# A minibinder against a Bradyrhizobium DUF2635 protein

The starting design is a helical minibinder of 78 residues that lays its second helix across a DUF2635 domain-containing protein from an unclassified Bradyrhizobium. Every structure and binding outcome here comes from computation, not experiment.

Target sequence: MKNVFVKPARDADGNPMLVRDPQTMTPLDPAGEWKPLSQFWSRRLRDADVIEAAASPATVIAPPASPAQPLG

Starting design: LLAIYRRRIAILKRIRMPLIMLLRMLEANAGMGLTKPIRIAREARIYVETLIAMYQIKVEEEKERLRAQGQEPEDDDN

Predicted complex (target, then binder):
């Protein structure tokens, strides 16, 4: 099963949607979490209840030469 | 225990349908003053779908537990 990084979508007031993980029944972290792309999470993405996000992208300044990541 | 979980899934799926239709009606008439009802309906639908998924996980876990105990789980759920 592939994993995706998802975070709650925001409503019109800027509040994150309350989405819980069915395995734990705990709210999804507003900053995002890695989740398996199950039928549940696929539906959350399709209904725009969560959004797919990149976990800490670092591709803004340096194109890859030899090392792929700057020290952060 | 499987029968209880599967019955709860069936009930929740019956509740999910009106929530989906209600949400679609609210969104088709989205304007000022409907933001709160739309959010409430979205949260309700998400919660029902979360419970369905939770019980589906419990069904799979119980099936594995019964097989480990040498019992034959019932798989005839068409």
């Amino acid at each position: 099963m592939k994993n995706v990084f998802v975070k709650p979508a925001r409503d019109a007031d800027g509040n994150p949607m309350l989405v819980r993980d069915p395995q734990t029944m705990t709210p999804l972290d507003p900053a995002g979490e890695w989740k398996p792309l199950s039928q549940f999470w696929s539906r959350r993405l399709r209904d725009a209840d969560v959004i797919e996000a990149a976990a800490s992208p670092a591709t803004v300044i340096a194109p890859p030469a030899s090392p792929a990541q700057p020290l952060g | 225990l499987l029968a209880i979980y599967r019955r709860r899934i069936a009930i929740l799926k019956r509740i999910r349908m009106p929530l989906i239709m209600l949400l679609r009606m609210l969104e088709a008439n989205a304007g000022m003053g409907l933001t709160k009802p739309i959010r409430i309906a979205r949260e309700a639908r998400i919660y029902v779908e979360t419970l369905i998924a939770m019980y589906q996980i419990k069904v799979e876990e119980e099936k594995e537990r019964l097989r480990a105990q040498g019992q034959e789980p019932e798989d005839d759920d068409n």

Early in that helix, binder R39 forms a salt bridge with target D11, while binder R42 and R45 engage an acidic patch made by target D47 and D49. Binder I46 rests on target V19, and binder E49 pairs with target R44. Farther along, binder T50, A53, M54 and I57 cover the largely nonpolar surface around target P22, M25 and F40.

Each candidate makes replacements in the baseline, the best binder so far.

## The periphery and the target's M17–L18 loop

The first candidate carries E64R, and computed binding stays about level, so the baseline stands. This charge reversal lies late in helix 2, where neither side chain holds a target contact, although binder Y47 now meets target R20.

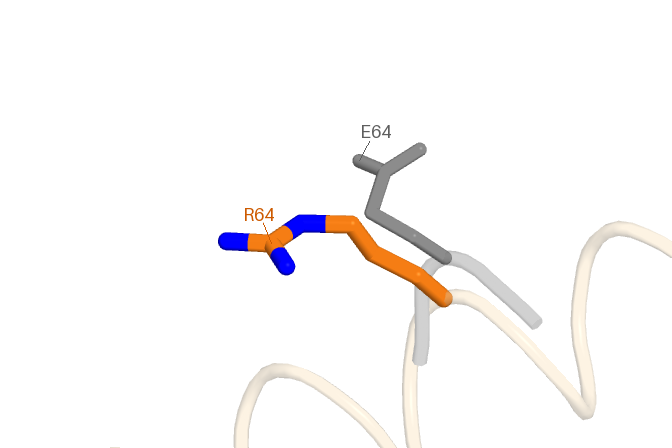
E64R, with the old side chain gray and the new one orange; target residues, blue in close-ups, are too distant to appear. Each close-up shows one of several predicted models, with close polar atoms joined by dashes; some don't hold up in repeat predictions, and the text doesn't count them.

Pairing A10R with E43Q leaves computed binding essentially unchanged, and neither is kept. Binder position 10 is off the interface. Q43 settles against target M17 and L18, which the glutamate only grazed, and hydrogen-bonds to the L18 backbone, without evident benefit here.

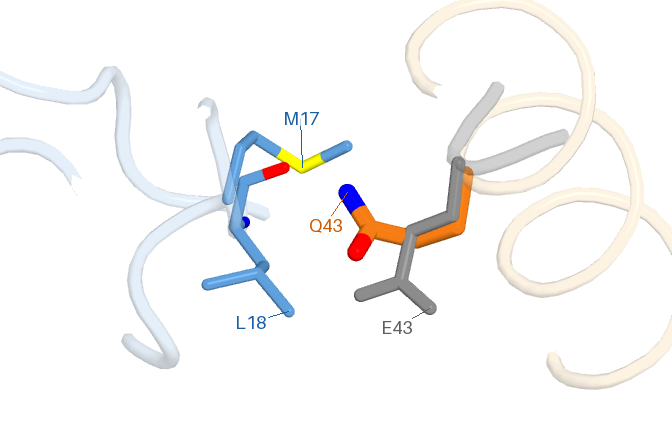
E43Q beside target M17 and L18.

With E27R, P37E, A41V and E43Q, computed binding goes up, and all four enter the baseline. Only Q43 contacts the target, again at M17 and L18. Removing a proline might steady helix 2, but no single replacement can take the credit.

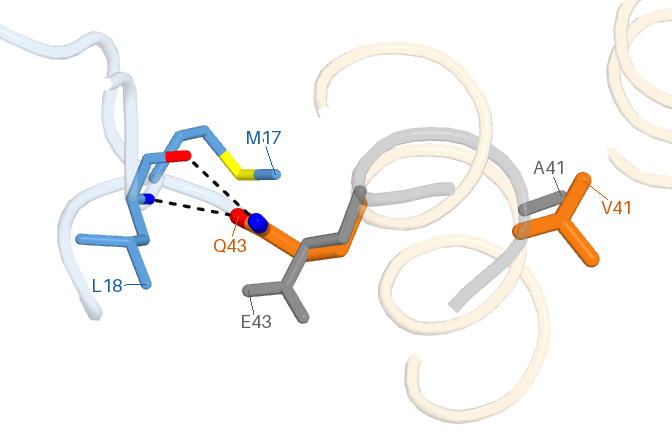
E43Q and A41V with target M17 and L18.

Computed binding goes up with A10R and G31H, and both are carried forward. These helix 1 positions have no lasting target contact before or after, so the contacts leave the gain unexplained.

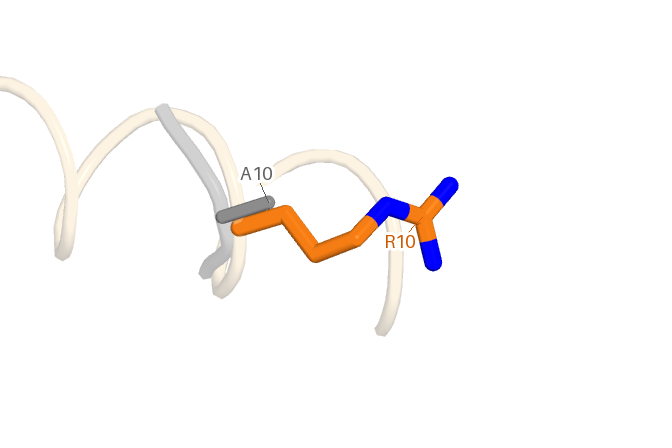
A10R, with no target residue near enough to draw.

## Helix 2 between target D11 and D49

T35G with I46V sends computed binding down, and the baseline stays. Glycine gives up a faint touch on target A12 and D13, while valine keeps target D49 but loses V19. Either reduced nonpolar packing or glycine's flexibility in a helix could be responsible.

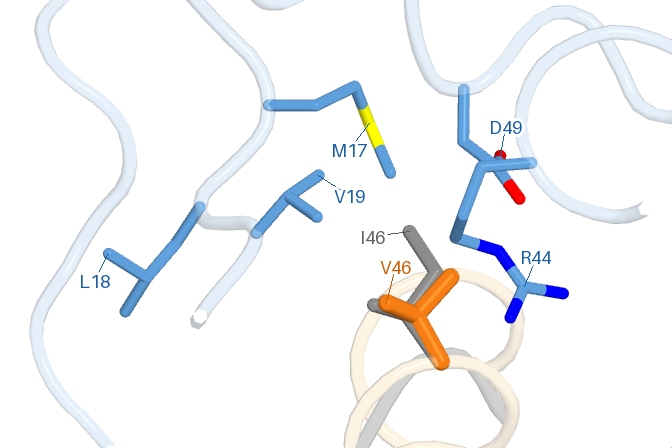
I46V among target M17, V19, R44 and D49.

The next candidate combines R39K, R42K, I46L and Y47G; computed binding goes down sharply, and it is dropped. Binder K39 still pairs with target D11 and adds D13, but K42 loses the salt bridge to target D49 and the hydrogen bond to the A48 backbone. Binder L46 retains its packing, while G47 loses a marginal contact. Positive charge alone may not replace arginine's branched hydrogen-bonding group.

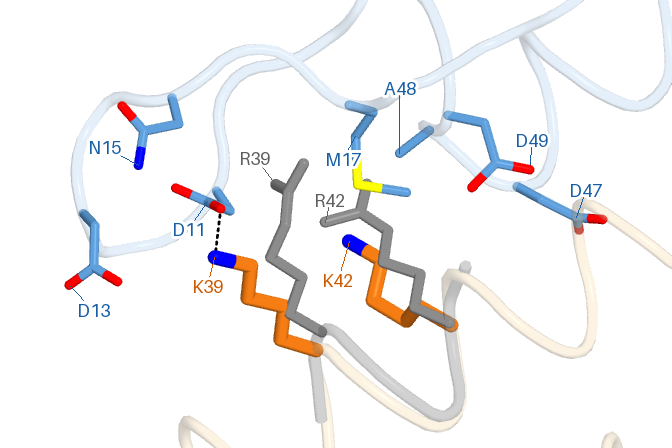
R39K and R42K with target D11, D13, M17, A48 and D49.

R39Q, R42S, Q43N and Y47F together take computed binding far down and are discarded. Binder Q39 holds target D11 by a hydrogen bond instead of a salt bridge, and S42 no longer reaches target A48 or D49. Binder N43 keeps the bond to target L18 and F47 leans on target R20, apparently too little to compensate.

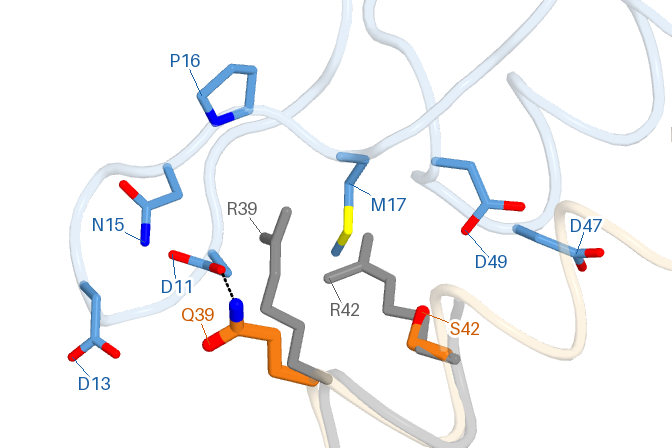
R39Q and R42S with target D11, P16, M17 and D49.

## The binder's tail and the middle of helix 2

E74P alone makes computed binding go up and joins the baseline. Neither residue at this tail position engages the target. Proline removes a charge and restricts the backbone, but the contacts offer no explanation.

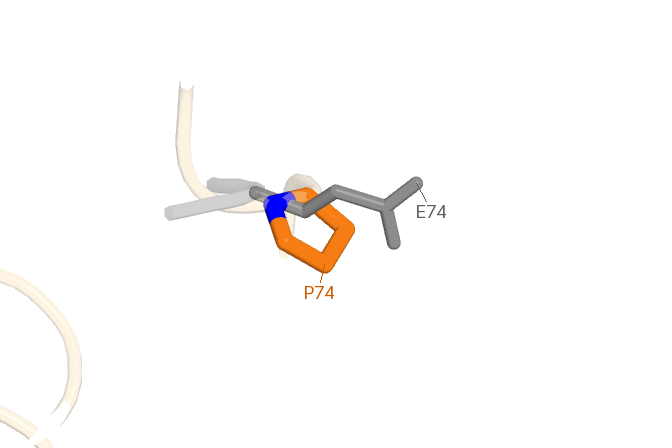
E74P, with no target residue within drawing range.

Under R45F, I46V, L51G and A53S, computed binding goes down steeply, and none is retained. Binder F45 cannot form arginine's salt bridge to target D47, and G51 loses a light touch on target M25. Binder V46 and S53 keep their partners, but the pose shifts and binder R39 loses its bond to the target's P16 backbone.

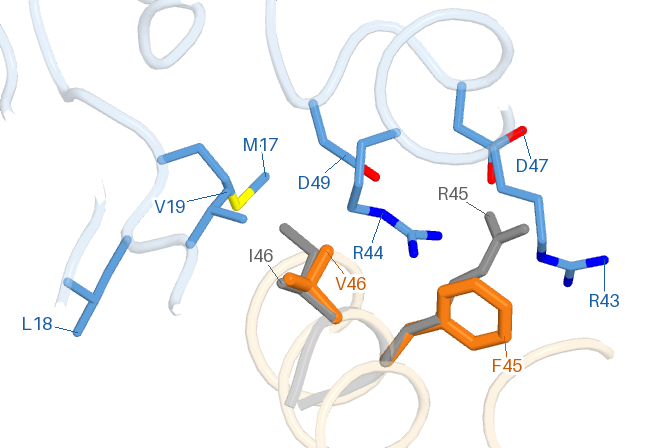
I46V and R45F with target V19, R44, D47 and D49.

For T35I, R39Y, I46Y and M54T, computed binding goes far down, leaving the baseline in place. The binder cannot be placed reliably, so its new contacts are unknown. The tyrosines may fit poorly where arginine paired with target D11 and isoleucine lay against target V19.

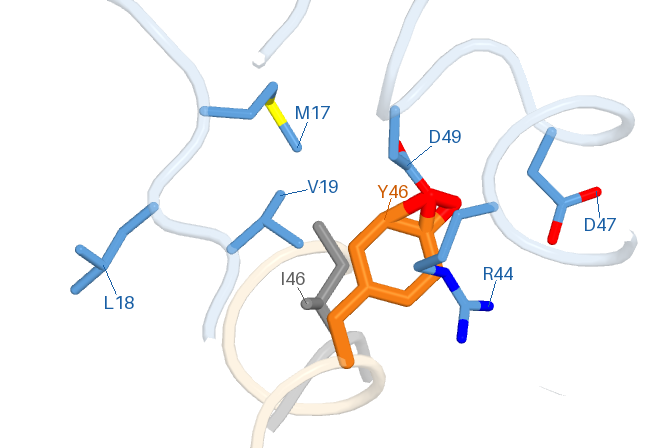
I46Y with target M17, V19, R44 and D49.

A candidate bearing R16K, R45E, Y47M and E49T sees computed binding go down heavily and is set aside. Binder E45 trades the salt bridge with target D47 for a like charge near target D49, and T49 loses the bridge to target R44. Binder K16 remains near target R43, while M47 meets target R20. Broken charge pairing is a plausible cause.

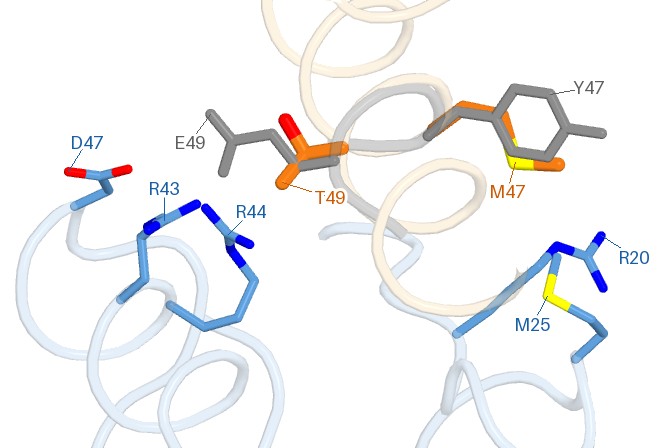
E49T and Y47M with target R20, M25, R43 and R44.

When E64R is joined by D75E, computed binding goes up, and the baseline takes both. Neither position makes a steady target contact, so the reason is unclear. E64R alone was neutral on an earlier baseline, which does not establish that D75E is responsible.

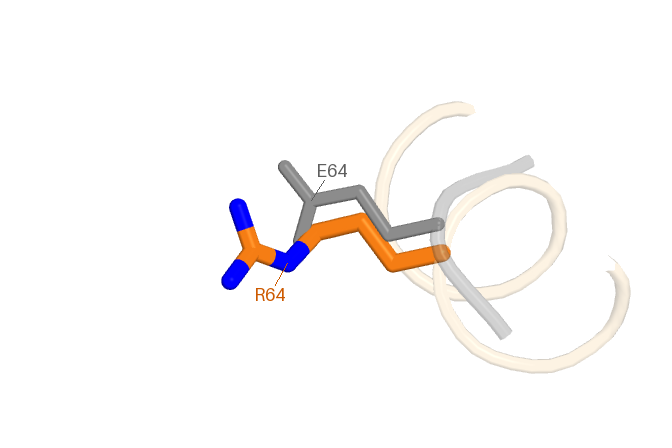
E64R, with no target residue close enough to show.

## The charged patch from target R43 to D49

R45F and I46L bring computed binding down by a wide margin and are not kept. Binder L46 adds contacts with target M17 and R44, but F45 merely brushes target D47, formerly a salt-bridge partner. Broader packing apparently does not offset the lost charge pair, and leucine's shape may itself be a cost.

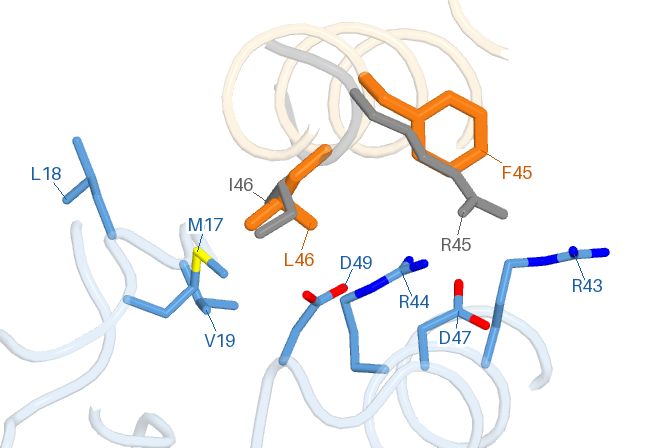
I46L and R45F with target M17, V19, R44, D47 and D49.

Computed binding goes down markedly with R39Q and E49Y, so both are rejected. No dependable arrangement of the complex emerges. In the baseline, binder R39 pairs with target D11 and binder E49 with target R43 and R44, salt bridges that neutral side chains cannot supply.

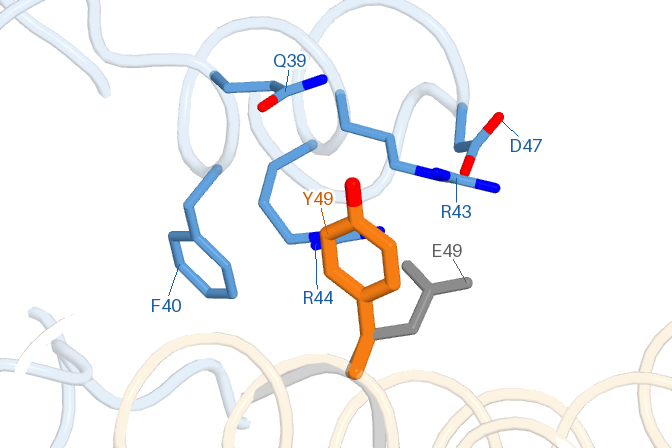
E49Y laid onto the baseline's pose, with target F40, R43, R44 and D47.

With R42L alone, computed binding goes down, and arginine stays. Leucine still lies against target M17 but can neither hydrogen-bond to the target's A48 backbone nor pair with its D49. This suggests that arginine's polar tip contributes beyond the packing of its stem.

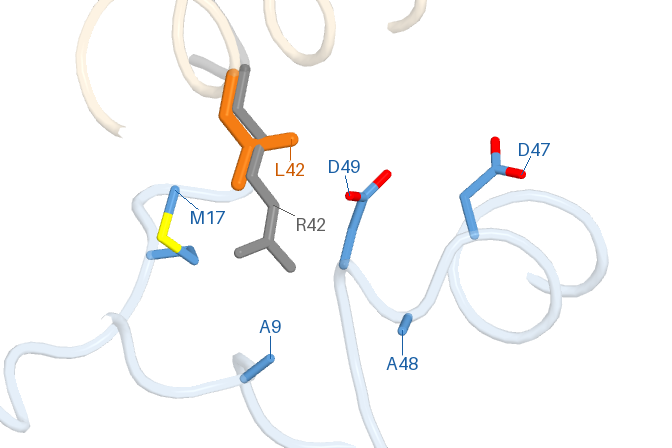
R42L beside target M17, A48 and D49.

R42N, at the same position, sends computed binding down and is not adopted. Asparagine only skims target M17 and D49, and binder R39 loses its bond to the target's P16 backbone. Polarity seems insufficient without arginine's reach and charge.

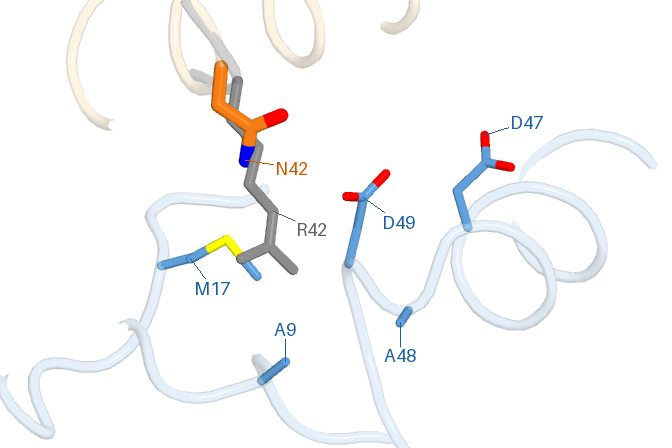
R42N beside target M17, A48 and D49.

The pair E49P and I57M drives computed binding far down, and the baseline holds. Binder M57 preserves the contacts with target P22 and Q23, whereas P49 touches target R44 but forfeits the salt bridges to R43 and R44. Proline may also distort the helix, making it the likelier cause.

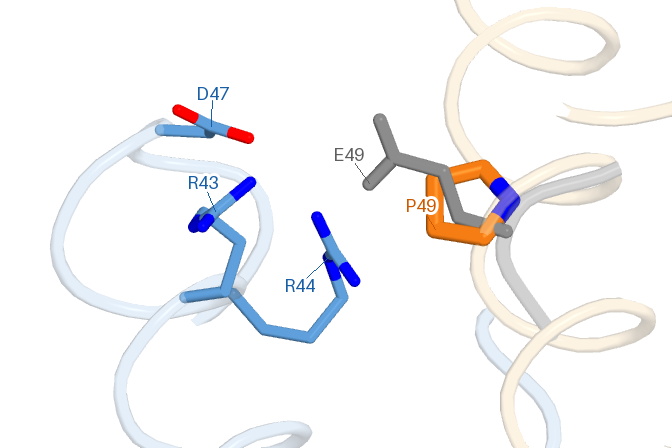
E49P facing target R43, R44 and D47.

With R16N, R42P, E49N and L51M, computed binding goes down sharply, and none carries forward. Binder N16 removes a like charge near target R43, and M51 remains peripheral. However, binder P42 and N49 lose their predecessors' salt bridges, and binder R39 and Q43 release the target backbone at P16 and L18. These losses probably outweigh any relief from repulsion.

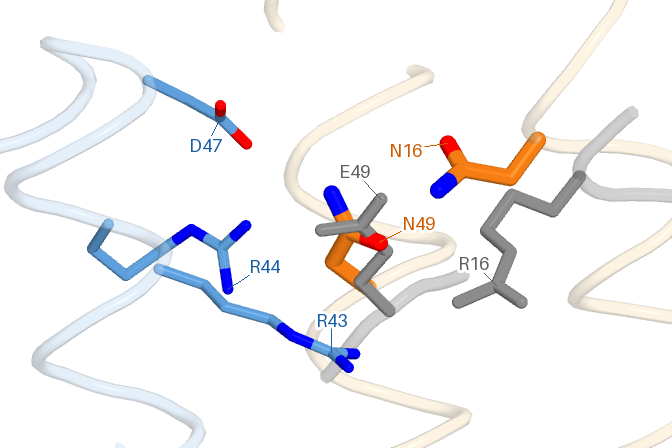
E49N and R16N with target R43, R44 and D47.

Combining R42P, I46L, A53F and I57A takes computed binding steeply down, and the set is discarded. Binder L46 and F53 touch more of the target, but P42 loses target A48 and D49, and A57 falls short of target P22 and Q23. Binder R39 also switches from target D11 to D13. The individual effects cannot be separated.

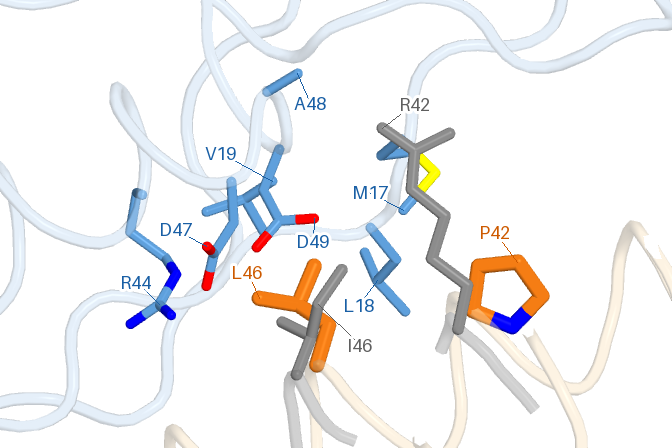
I46L and R42P with target M17, V19, R44, A48 and D49.

## The interface as a whole

The best design carries A10R, E27R, G31H, P37E, A41V, E43Q, E64R, E74P and D75E. Its computed binding is far above the start's, and its interface is predicted with confidence. Of the new residues, only Q43 steadily contacts the target, so direct contacts explain little of the gain.

Final design: LLAIYRRRIRILKRIRMPLIMLLRMLRANAHMGLTKEIRIVRQARIYVETLIAMYQIKVEEEKRRLRAQGQEPPEDDN

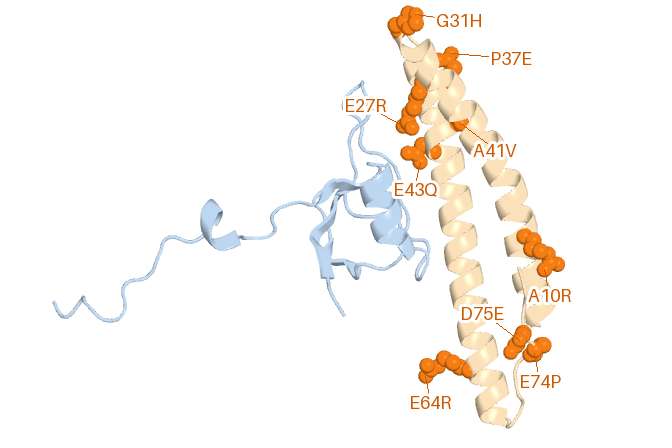
The final complex, with the target pale blue, the binder pale orange and side chains that differ from the start as orange spheres.

The predictions favor a helix that complements the target's charges. The clearest case is arginine at binder position 42, reaching target D49 and the A48 backbone. Combined replacements also support binder R39 against target D11, binder R45 against target D47, and binder E49 against target R43 and R44.

Between these, the favored binder places glutamine 43 at the target's L18 backbone and isoleucine 46 on target V19. Binder T50, A53, M54 and I57 supply compact or nonpolar side chains around target P22, though none is tested alone. The predictions favor keeping this face intact, and avoiding replacements that shorten, neutralize or reverse its salt-bridging side chains, trade them for extra packing, or put proline or glycine into the contact helix.